# Side-chain replacements in a minibinder against a Muribaculaceae lysozyme

The target is a lysozyme from Muribaculaceae.

Target sequence: MNLTNEIRAKMMQWEGCRLKAYRCPAGVLTIGYGHTGPIVTEGMMITAPQAVALFNGDVDKFARSVEASLQGVTLKQKQFDALVSLAYNIGLGGLKKSTLYKKVKANPDDPTIRAEFMKHVNARVNGVLKPLPGLVKRRKAEADHYFSE

Starting binder sequence: QRRESTRRLREQYPMIRLQLAAAAEDGGVPEQNIEVLEEYIAVAEEGDPEIAEALRDLVEAVRRAERGGADTEEEQKRILRRLIRLLEER

Predicted complex (target, then binder):
Amino acid sequence: MNLTNEIRAKMMQWEGCRLKAYRCPAGVLTIGYGHTGPIVTEGMMITAPQAVALFNGDVDKFARSVEASLQGVTLKQKQFDALVSLAYNIGLGGLKKSTLYKKVKANPDDPTIRAEFMKHVNARVNGVLKPLPGLVKRRKAEADHYFSE
Amino acid sequence: QRRESTRRLREQYPMIRLQLAAAAEDGGVPEQNIEVLEEYIAVAEEGDPEIAEALRDLVEAVRRAERGGADTEEEQKRILRRLIRLLEER
């Protein structure tokens, strides 16, 4: 199952983009929409089309891993989109440990899955886990996408 | 010069429109996306001057929000809707 362009555009909005290589807070060389692959070097510059191409390659590879982890679960397109977007942000390991994932494996149409998205709103700020308003907004939009038609 | 870069940018207008729609839904464009907008401005200036002008207005609104703490969300949404219409016409 391929991701829709709708969710790709939302993810690119949430990830943000820089066309010049930079170091993320963890010190990793990064470019485009959060790409950290081996091609990234100090002073590297790319175009907007190149940033989109790197993103599509990264997210498509990640989508295959999410699909494999949910083998045997029949997902609607929007459900798959939202799960890949969530997992891209919190990590595949984070998804697989979640109550959200357990509920999806049991019944992807379980309406209580909506509230499970809202449990993943924390990030470390100066070593302390805190809810971030940007993550709250993103989780709500991902849950809305999951249950949209 | 109708450049290869201008042609390639126009090929991306459907995705760019979706990104702008996502930004409008999200309440505006994040500051880190200014570099992308500036590239779109540079390429659009020759072939699509109305799009370039609207993109400059958007960049200015984003910068004002970041610099002065001004709330430009409604202004950004108006510009985003204008840009979406312009892109649909191309």
């Amino acid at each position: 199952m391929n991701l829709t362009n709708e969710i790709r555009a939302k993810m690119m909005q949430w990830e943000g983009c820089r066309l010049k290589a930079y170091r993320c807070p963890a010190g990793v060389l990064t470019i485009g929409y959060g790409h950290t692959g081996p091609i990234v070097t100090e002073g590297m510059m790319i175009t907007a089309p190149q940033a989109v191409a790197l993103f599509n390659g990264d997210v498509d590879k990640f989508a295959r891993s999410v699909e494999a982890s949910l083998q045997g679960v029949t997902l609607k397109q929007k459900q798959f989109d939202a799960l890949v977007s969530l997992a891209y942000n919190i990590g595949l390991g984070g998804l697989k440990k979640s109550t959200l994932y357990k509920k999806v494996k049991a019944n992807p149409d379980d309406p209580t899955i909506r509230a499970e998205f809202m449990k993943h709103v924390n990030a470390r700020v100066n070593g302390v886990l805190k809810p971030l308003p940007g993550l709250v907004k993103r989780r709500k939009a991902e849950a809305d996408h999951y249950f949209s038609e | 010069q109708r450049r290869e870069s201008t042609r390639r940018l126009r090929e991306q207008y459907p995705m760019i429109r979706l990104q702008l729609a996502a930004a409008a839904e999200d309440g505006g464009v994040p500051e880190q996306n200014i570099e992308v907008l500036e590239e779109y401005i540079a390429v659009a200036e020759e072939g699509d001057p109305e799009i370039a002008e609207a993109l400059r207005d958007l960049v200015e609104a984003v910068r004002r929000a970041e610099r002065g703490g001004a709330d430009t969300e409604e202004e950004q949404k108006r510009i985003l809707r204008r840009l979406i219409r312009l892109l649909e016409e191309r």

All structures and effects on binding described here come from modeling, and none has been tested by experiment.

## Q12M + E25D

Both replacements lie in the binder's first helix, where Q12 rests against target P49 and E25 only grazes target K10. The prediction is essentially unchanged, and the starting design stays. Methionine still packs on P49, while the shorter aspartate has no lasting contact. The proline contact probably needs only the nonpolar length that glutamine and methionine share.

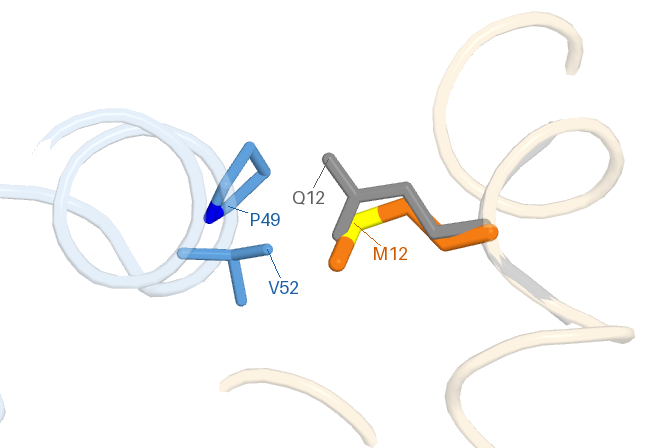
Q12M near target P49 and V52, with the old side chain in gray, the new one in orange and target residues in blue. Only one of the repeated predictions is pictured each time, with dashes for its possible hydrogen bonds; the description keeps to bonds found in a majority of the models.

## Q32W + E39T

Binder Q32, in the loop after the first helix, lies against target G16 and R18. Binder E39, in the second helix, packs on target L19, T47 and A48 and hydrogen-bonds to the A48 backbone. This variant comes out far behind in the prediction, with no reliable placement on the target. Threonine is probably too short to reach that backbone, and tryptophan may crowd the loop, but their effects cannot be separated.

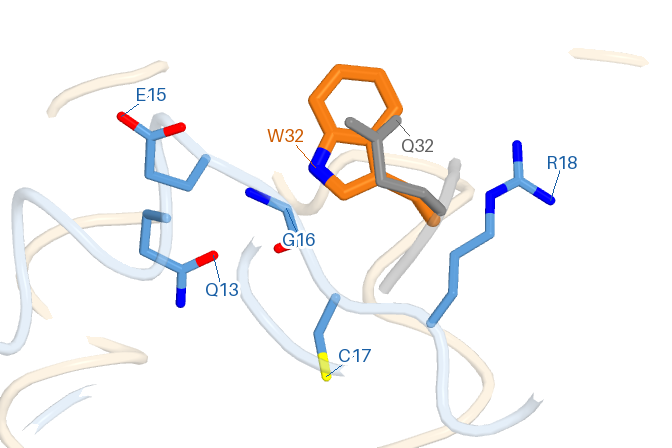
Q32W beside target Q13, E15, G16, C17 and R18.

## L18N

L18, on the binder's first helix, packs against target N5. With asparagine here, the binder is much less likely to bind, by the model, and no trustworthy complex emerges. Although its neighbor on the target is polar, leucine seems to supply useful nonpolar surface. Asparagine is also a poorer helix former, which may add to the cost.

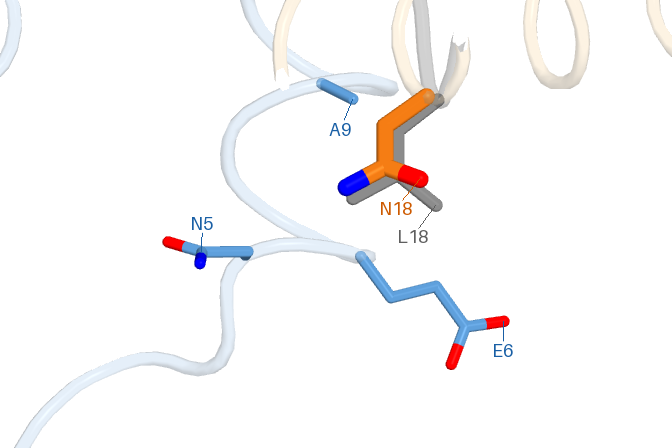
L18N laid onto the earlier design's pose, near target N5, E6 and A9.

## L20M + I41V

Neither L20 in the binder's first helix nor I41 in its second makes steady contact with the target. The pair gives a predicted gain, and the variant becomes the best design so far. The new side chains also stay off the target, so contacts do not explain the result. A subtle change in how the binder's helices pack is possible, through either replacement or both.

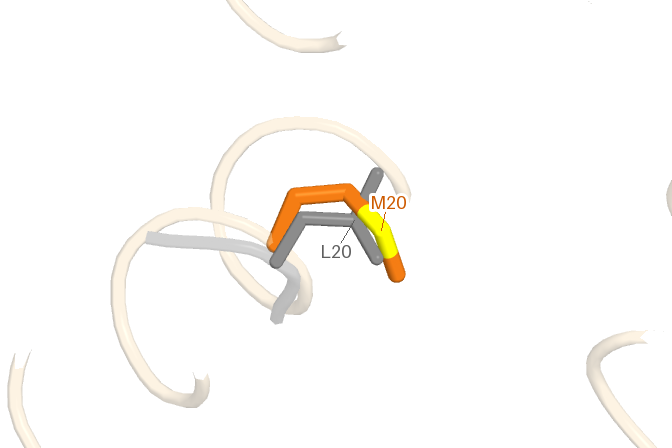
L20M, with no target residue close enough to be drawn.

## A22Y + G28S + V36L

In the binder, first-helix A22 sits against target K10, loop residue G28 hydrogen-bonds through its backbone to target Q13, and second-helix V36 packs on target C17 and L19. Enlarging all three is computed to be strongly unfavorable, leaving the binding mode uncertain. The extra bulk may not fit, or the loop may need a backbone shape that glycine adopts more easily. No single replacement can be blamed.

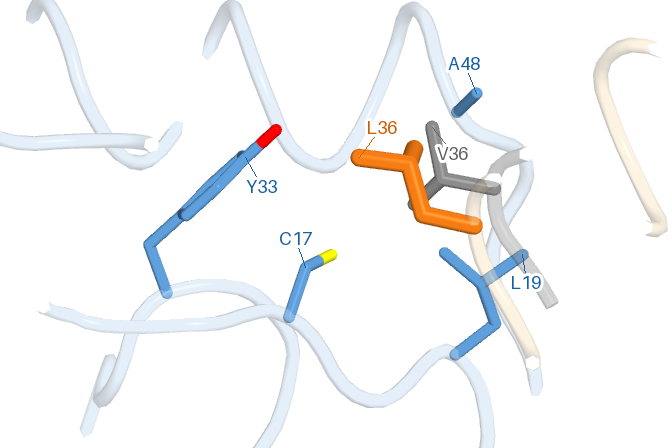
V36L among target C17, L19, Y33 and A48.

## G68E

G68 lies in a later loop of the binder and has no stable contact with the target. The variant comes out about level in the prediction and is not kept. Glutamate finds no partner on the target either, consistent with a position that matters little to the interface.

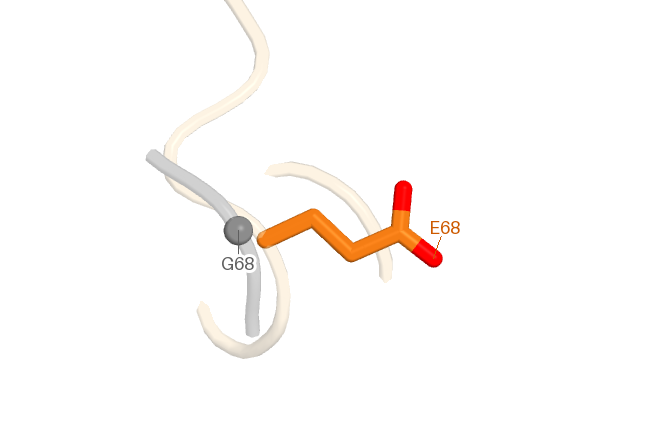
G68E, with no target residue within drawing range.

## T6R + Y13F + L87I

Binder T6 and Y13 are in the first helix and L87 is in the fourth, all without steady target contacts. The variant is more likely to bind, by the model, and these replacements join L20M + I41V in the best design so far.

The new side chains do not engage the target, but other contacts rearrange. Binder M15 exchanges target N5 for V52, and binder V36 loses target L19. Binder Q32 gains a backbone-to-backbone hydrogen bond with target C17, and binder N33 gains a bond to the backbone of target Q13. The binder may be seating itself a little better, though which replacement causes this is unknown.

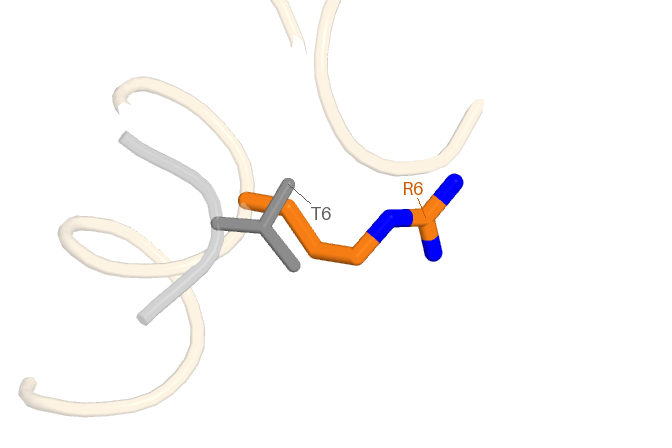
T6R, with no target residue near enough to appear.

## A23I + E39R

A23, in the binder's first helix, only brushes target Q13, while binder E39 spans target L19, T47 and A48 and bonds to the A48 backbone. The result is a large predicted loss, without a dependable pose. Arginine's side chain donates hydrogen bonds and cannot take over glutamate's role as an acceptor. The branched isoleucine may also fit poorly in alanine's place.

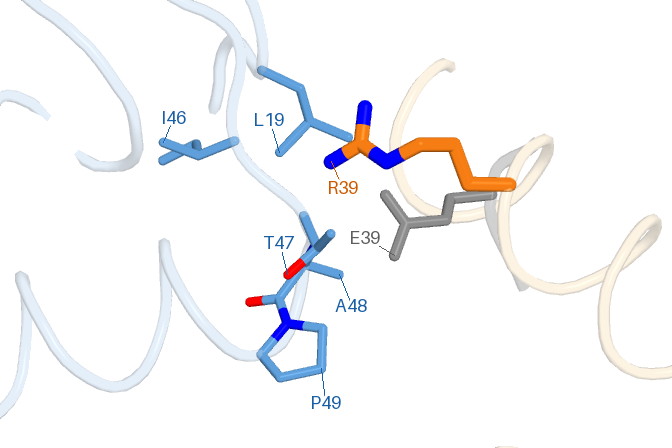
E39R superposed on the earlier design's pose, near target L19, I46, T47, A48 and P49.

## P30N

P30, in the loop between the binder's first two helices, packs on target Q13. Asparagine comes out ahead in the prediction and is carried forward into the best design so far.

N30 keeps that packing, hydrogen-bonds to Q13 through its own backbone, and uses its side chain to bond to the backbone of target Q13 and W14. Binder Q32 loses its packing on target G16. The new bonds probably outweigh that loss: proline has neither a backbone NH nor a polar side chain, and asparagine brings both to a stretch of target with polar groups available.

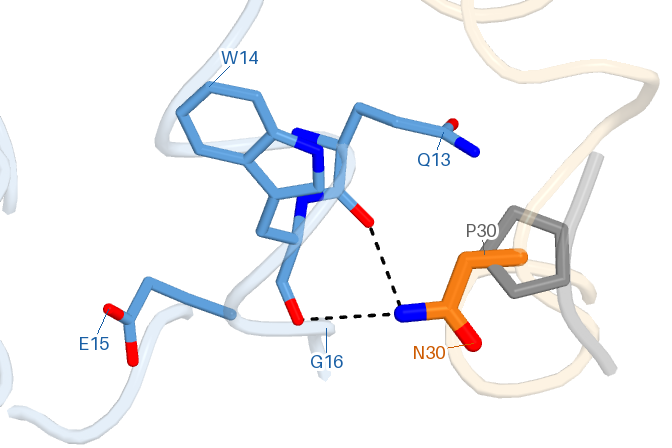
P30N beside target Q13, W14, E15 and G16.

## A22S + N33F + R64S

Binder A22 now packs on target A9 and K10. Loop residue N33 hydrogen-bonds to the backbone of target M12, Q13 and C17 and rests on target G16, while R64 in the binder's third helix has no steady contact. The variant falls far behind in the prediction and cannot be placed with confidence. N33F is the natural suspect, since a phenyl ring cannot make those hydrogen bonds, but the serines may contribute.

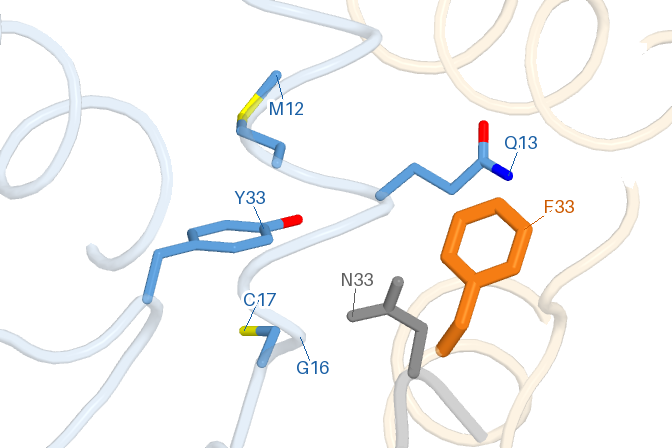
N33F among target M12, Q13, G16, C17 and Y33.

## L18F + A23L + E35L

Binder L18 packs on target N5, and binder A23 lightly touches target Q13. In the second helix, binder E35 packs on target R18 and L19, forms a salt bridge with R18 and hydrogen-bonds to the L19 backbone. The combination is computed to be very unfavorable, and no credible pose results. Leucine can make neither of E35's polar interactions, and the larger side chains at 18 and 23 may crowd the first helix against the target.

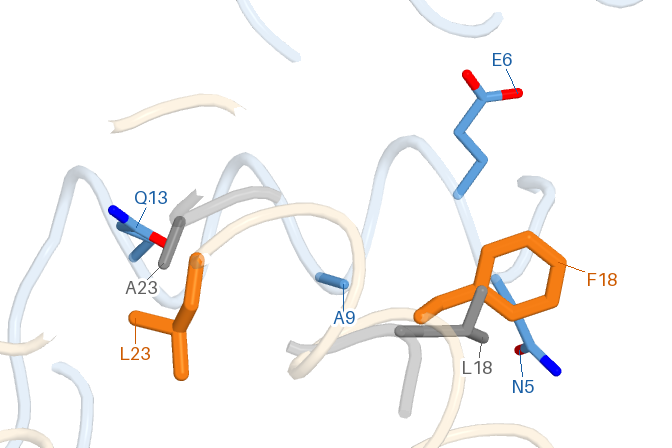
L18F and A23L near target N5, E6, A9 and Q13.

## L18I + D26S

Binder L18 lies on target N5. D26, near the end of the binder's first helix, packs on target Q13, hydrogen-bonds to Q13 and W14, and bonds through its backbone to target K137. By the model, this variant is far less likely to bind.

Isoleucine keeps N5 and adds target A9, whereas serine makes only glancing contact with Q13 and W14 and loses the hydrogen bonds. That points to the missing carboxylate as the main cost, although a penalty from placing a β-branched isoleucine in the helix cannot be excluded.

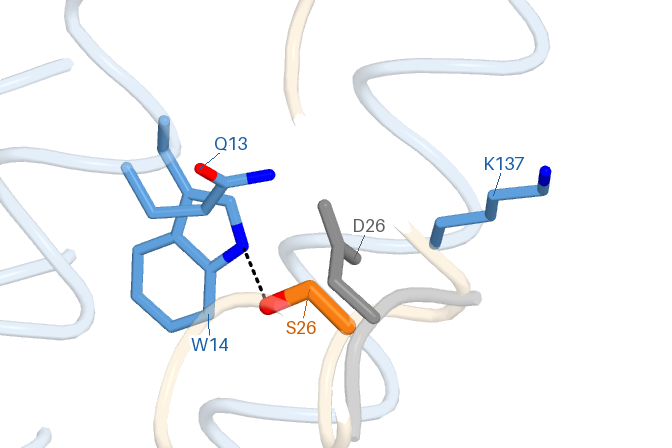
D26S near target Q13, W14 and K137.

## M15N

M15, on the binder's first helix, packs against the hydrophobic target residues M12 and V52. This single replacement brings a large predicted loss. Asparagine holds no steady contact, and the whole pose shifts. Hydrogen bonds disappear from binder Q19 to target Y33, from binder D26 to target W14, and from binder N33 to the backbone of target Q13. Methionine's long nonpolar side chain appears to anchor the helix and keep distant polar contacts aligned.

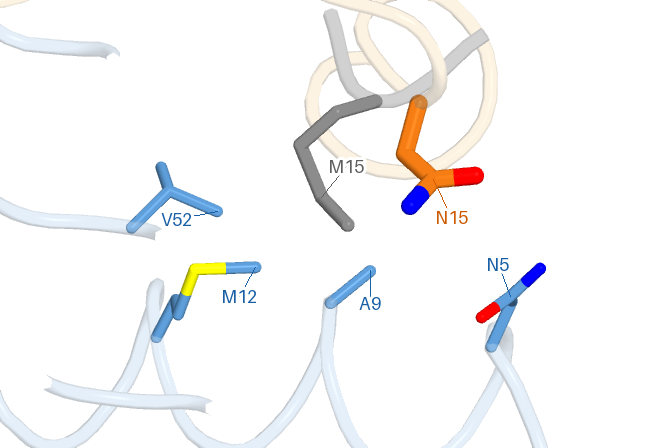
M15N near target N5, A9, M12 and V52.

## E39V

Binder E39 lies across target L19, T47 and A48, with its hydrogen bond to the A48 backbone. Valine comes out behind in the prediction. It only skims L19 and A48 and cannot make the bond. Elsewhere, binder Q12 loses target P49, binder M15 loses target V52, and binder D26 loses its bond to target W14. Glutamate's reach and acceptor group probably steady the whole pose, which also fits the losses in the variants carrying threonine or arginine here.

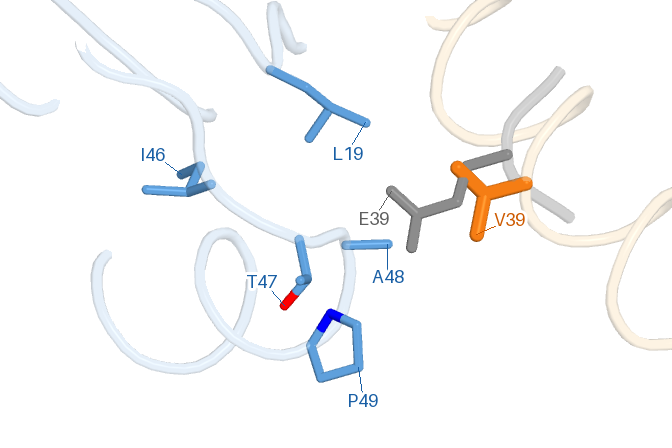
E39V near target L19, I46, T47, A48 and P49.

## A23Y + E39V

Here the same replacement of binder E39, the partner of target L19, T47 and A48, is paired with a tyrosine at binder A23, which scarcely reaches target Q13. The predicted loss against the best design so far is large.

Tyrosine packs on Q13 and binder N33 gains a hydrogen bond to that residue, while valine packs only on L19. Since E39V alone costs less, the tyrosine seems to add to the damage despite the new contacts. They do not explain why, though strain from fitting the ring is possible.

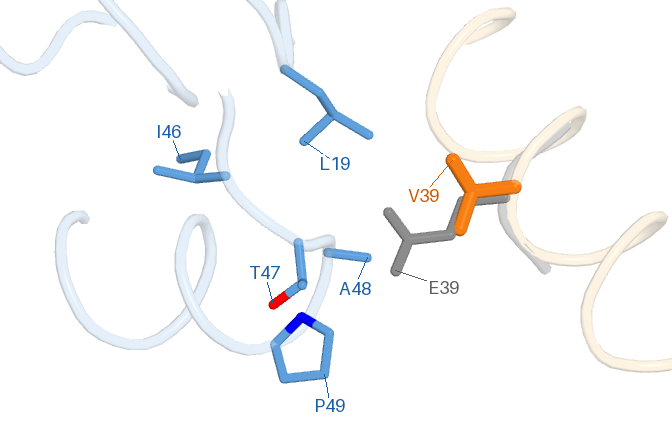
E39V in the variant that also carries A23Y, near target L19, I46, T47, A48 and P49.

## A22E + N30L + E39N

Binder A22 packs on target A9 and K10, binder N30 hydrogen-bonds to target Q13 and W14, and binder E39 bonds to the backbone of target A48. Replacing all three is computed to be highly unfavorable, and the model finds no convincing complex. Leucine cannot make N30's side-chain bonds, and asparagine at 39 may fall short of A48. Any attraction between the new glutamate and K10 fails to rescue the combination.

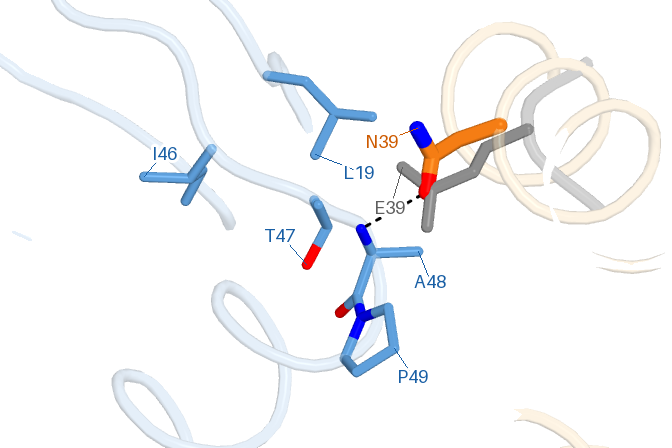
E39N near target L19, I46, T47, A48 and P49.

## Q12L + N30T

Binder Q12 packs on target P49, and binder N30 lies against target Q13, bonding to it and to the backbone of target W14. The variant ends up far behind in the prediction. Leucine only grazes P49, threonine only grazes Q13, and binder N33 loses its bond to the backbone of target M12. Threonine's short, branched side chain probably cannot reproduce the geometry of asparagine's amide. Leucine may share the blame, since it holds P49 less well than glutamine or methionine.

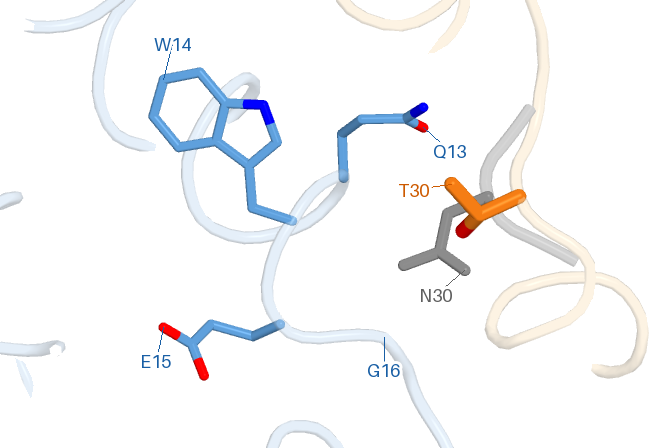
N30T beside target Q13, W14, E15 and G16.

## The final design and what the target wants

The best design overall carries T6R + Y13F + L20M + P30N + I41V + L87I. It is much more likely to bind than the starting design, by the model, and its interface is predicted with confidence.

Final binder sequence: QRRESRRRLREQFPMIRLQMAAAAEDGGVNEQNIEVLEEYVAVAEEGDPEIAEALRDLVEAVRRAERGGADTEEEQKRILRRLIRLIEER

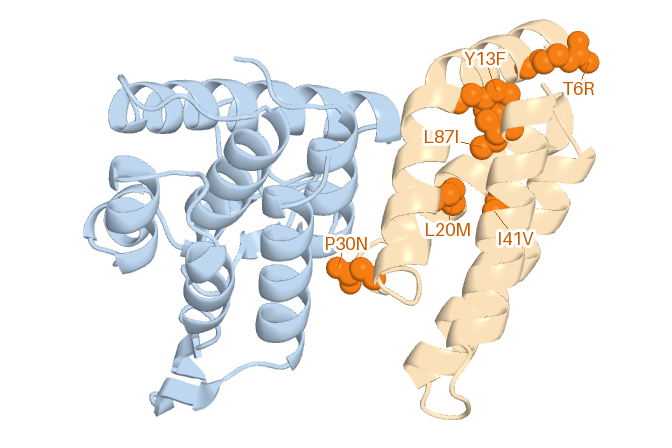
The final complex, with the target in pale blue, the binder in pale orange and the side chains that differ from the start as orange spheres.

The predictions favor a binder whose first helix is anchored by nonpolar side chains: a long one such as M15 on target M12 and V52, and L18 on target N5. They also favor polar groups that reach the target's backbone, with N30 and N33 along the stretch from target M12 to C17, and E39 at target A48. Single replacements support the choices at binder positions 15, 18, 30 and 39.

Combined replacements give less direct support to N33, to the carboxylate of binder D26 at target Q13 and W14, and to that of binder E35 at target R18 and L19. They also suggest keeping alanine at binder positions 22 and 23 and glycine at 28. Binder position 12 appears to accept either glutamine or methionine against target P49.

The predictions argue against short polar residues at the nonpolar anchors, against removing or shortening the hydrogen-bonding side chains, and against adding bulk where the binder already lies close. Modeled gains also come from positions that make no steady target contact, so conservative replacements away from the interface are worth exploring.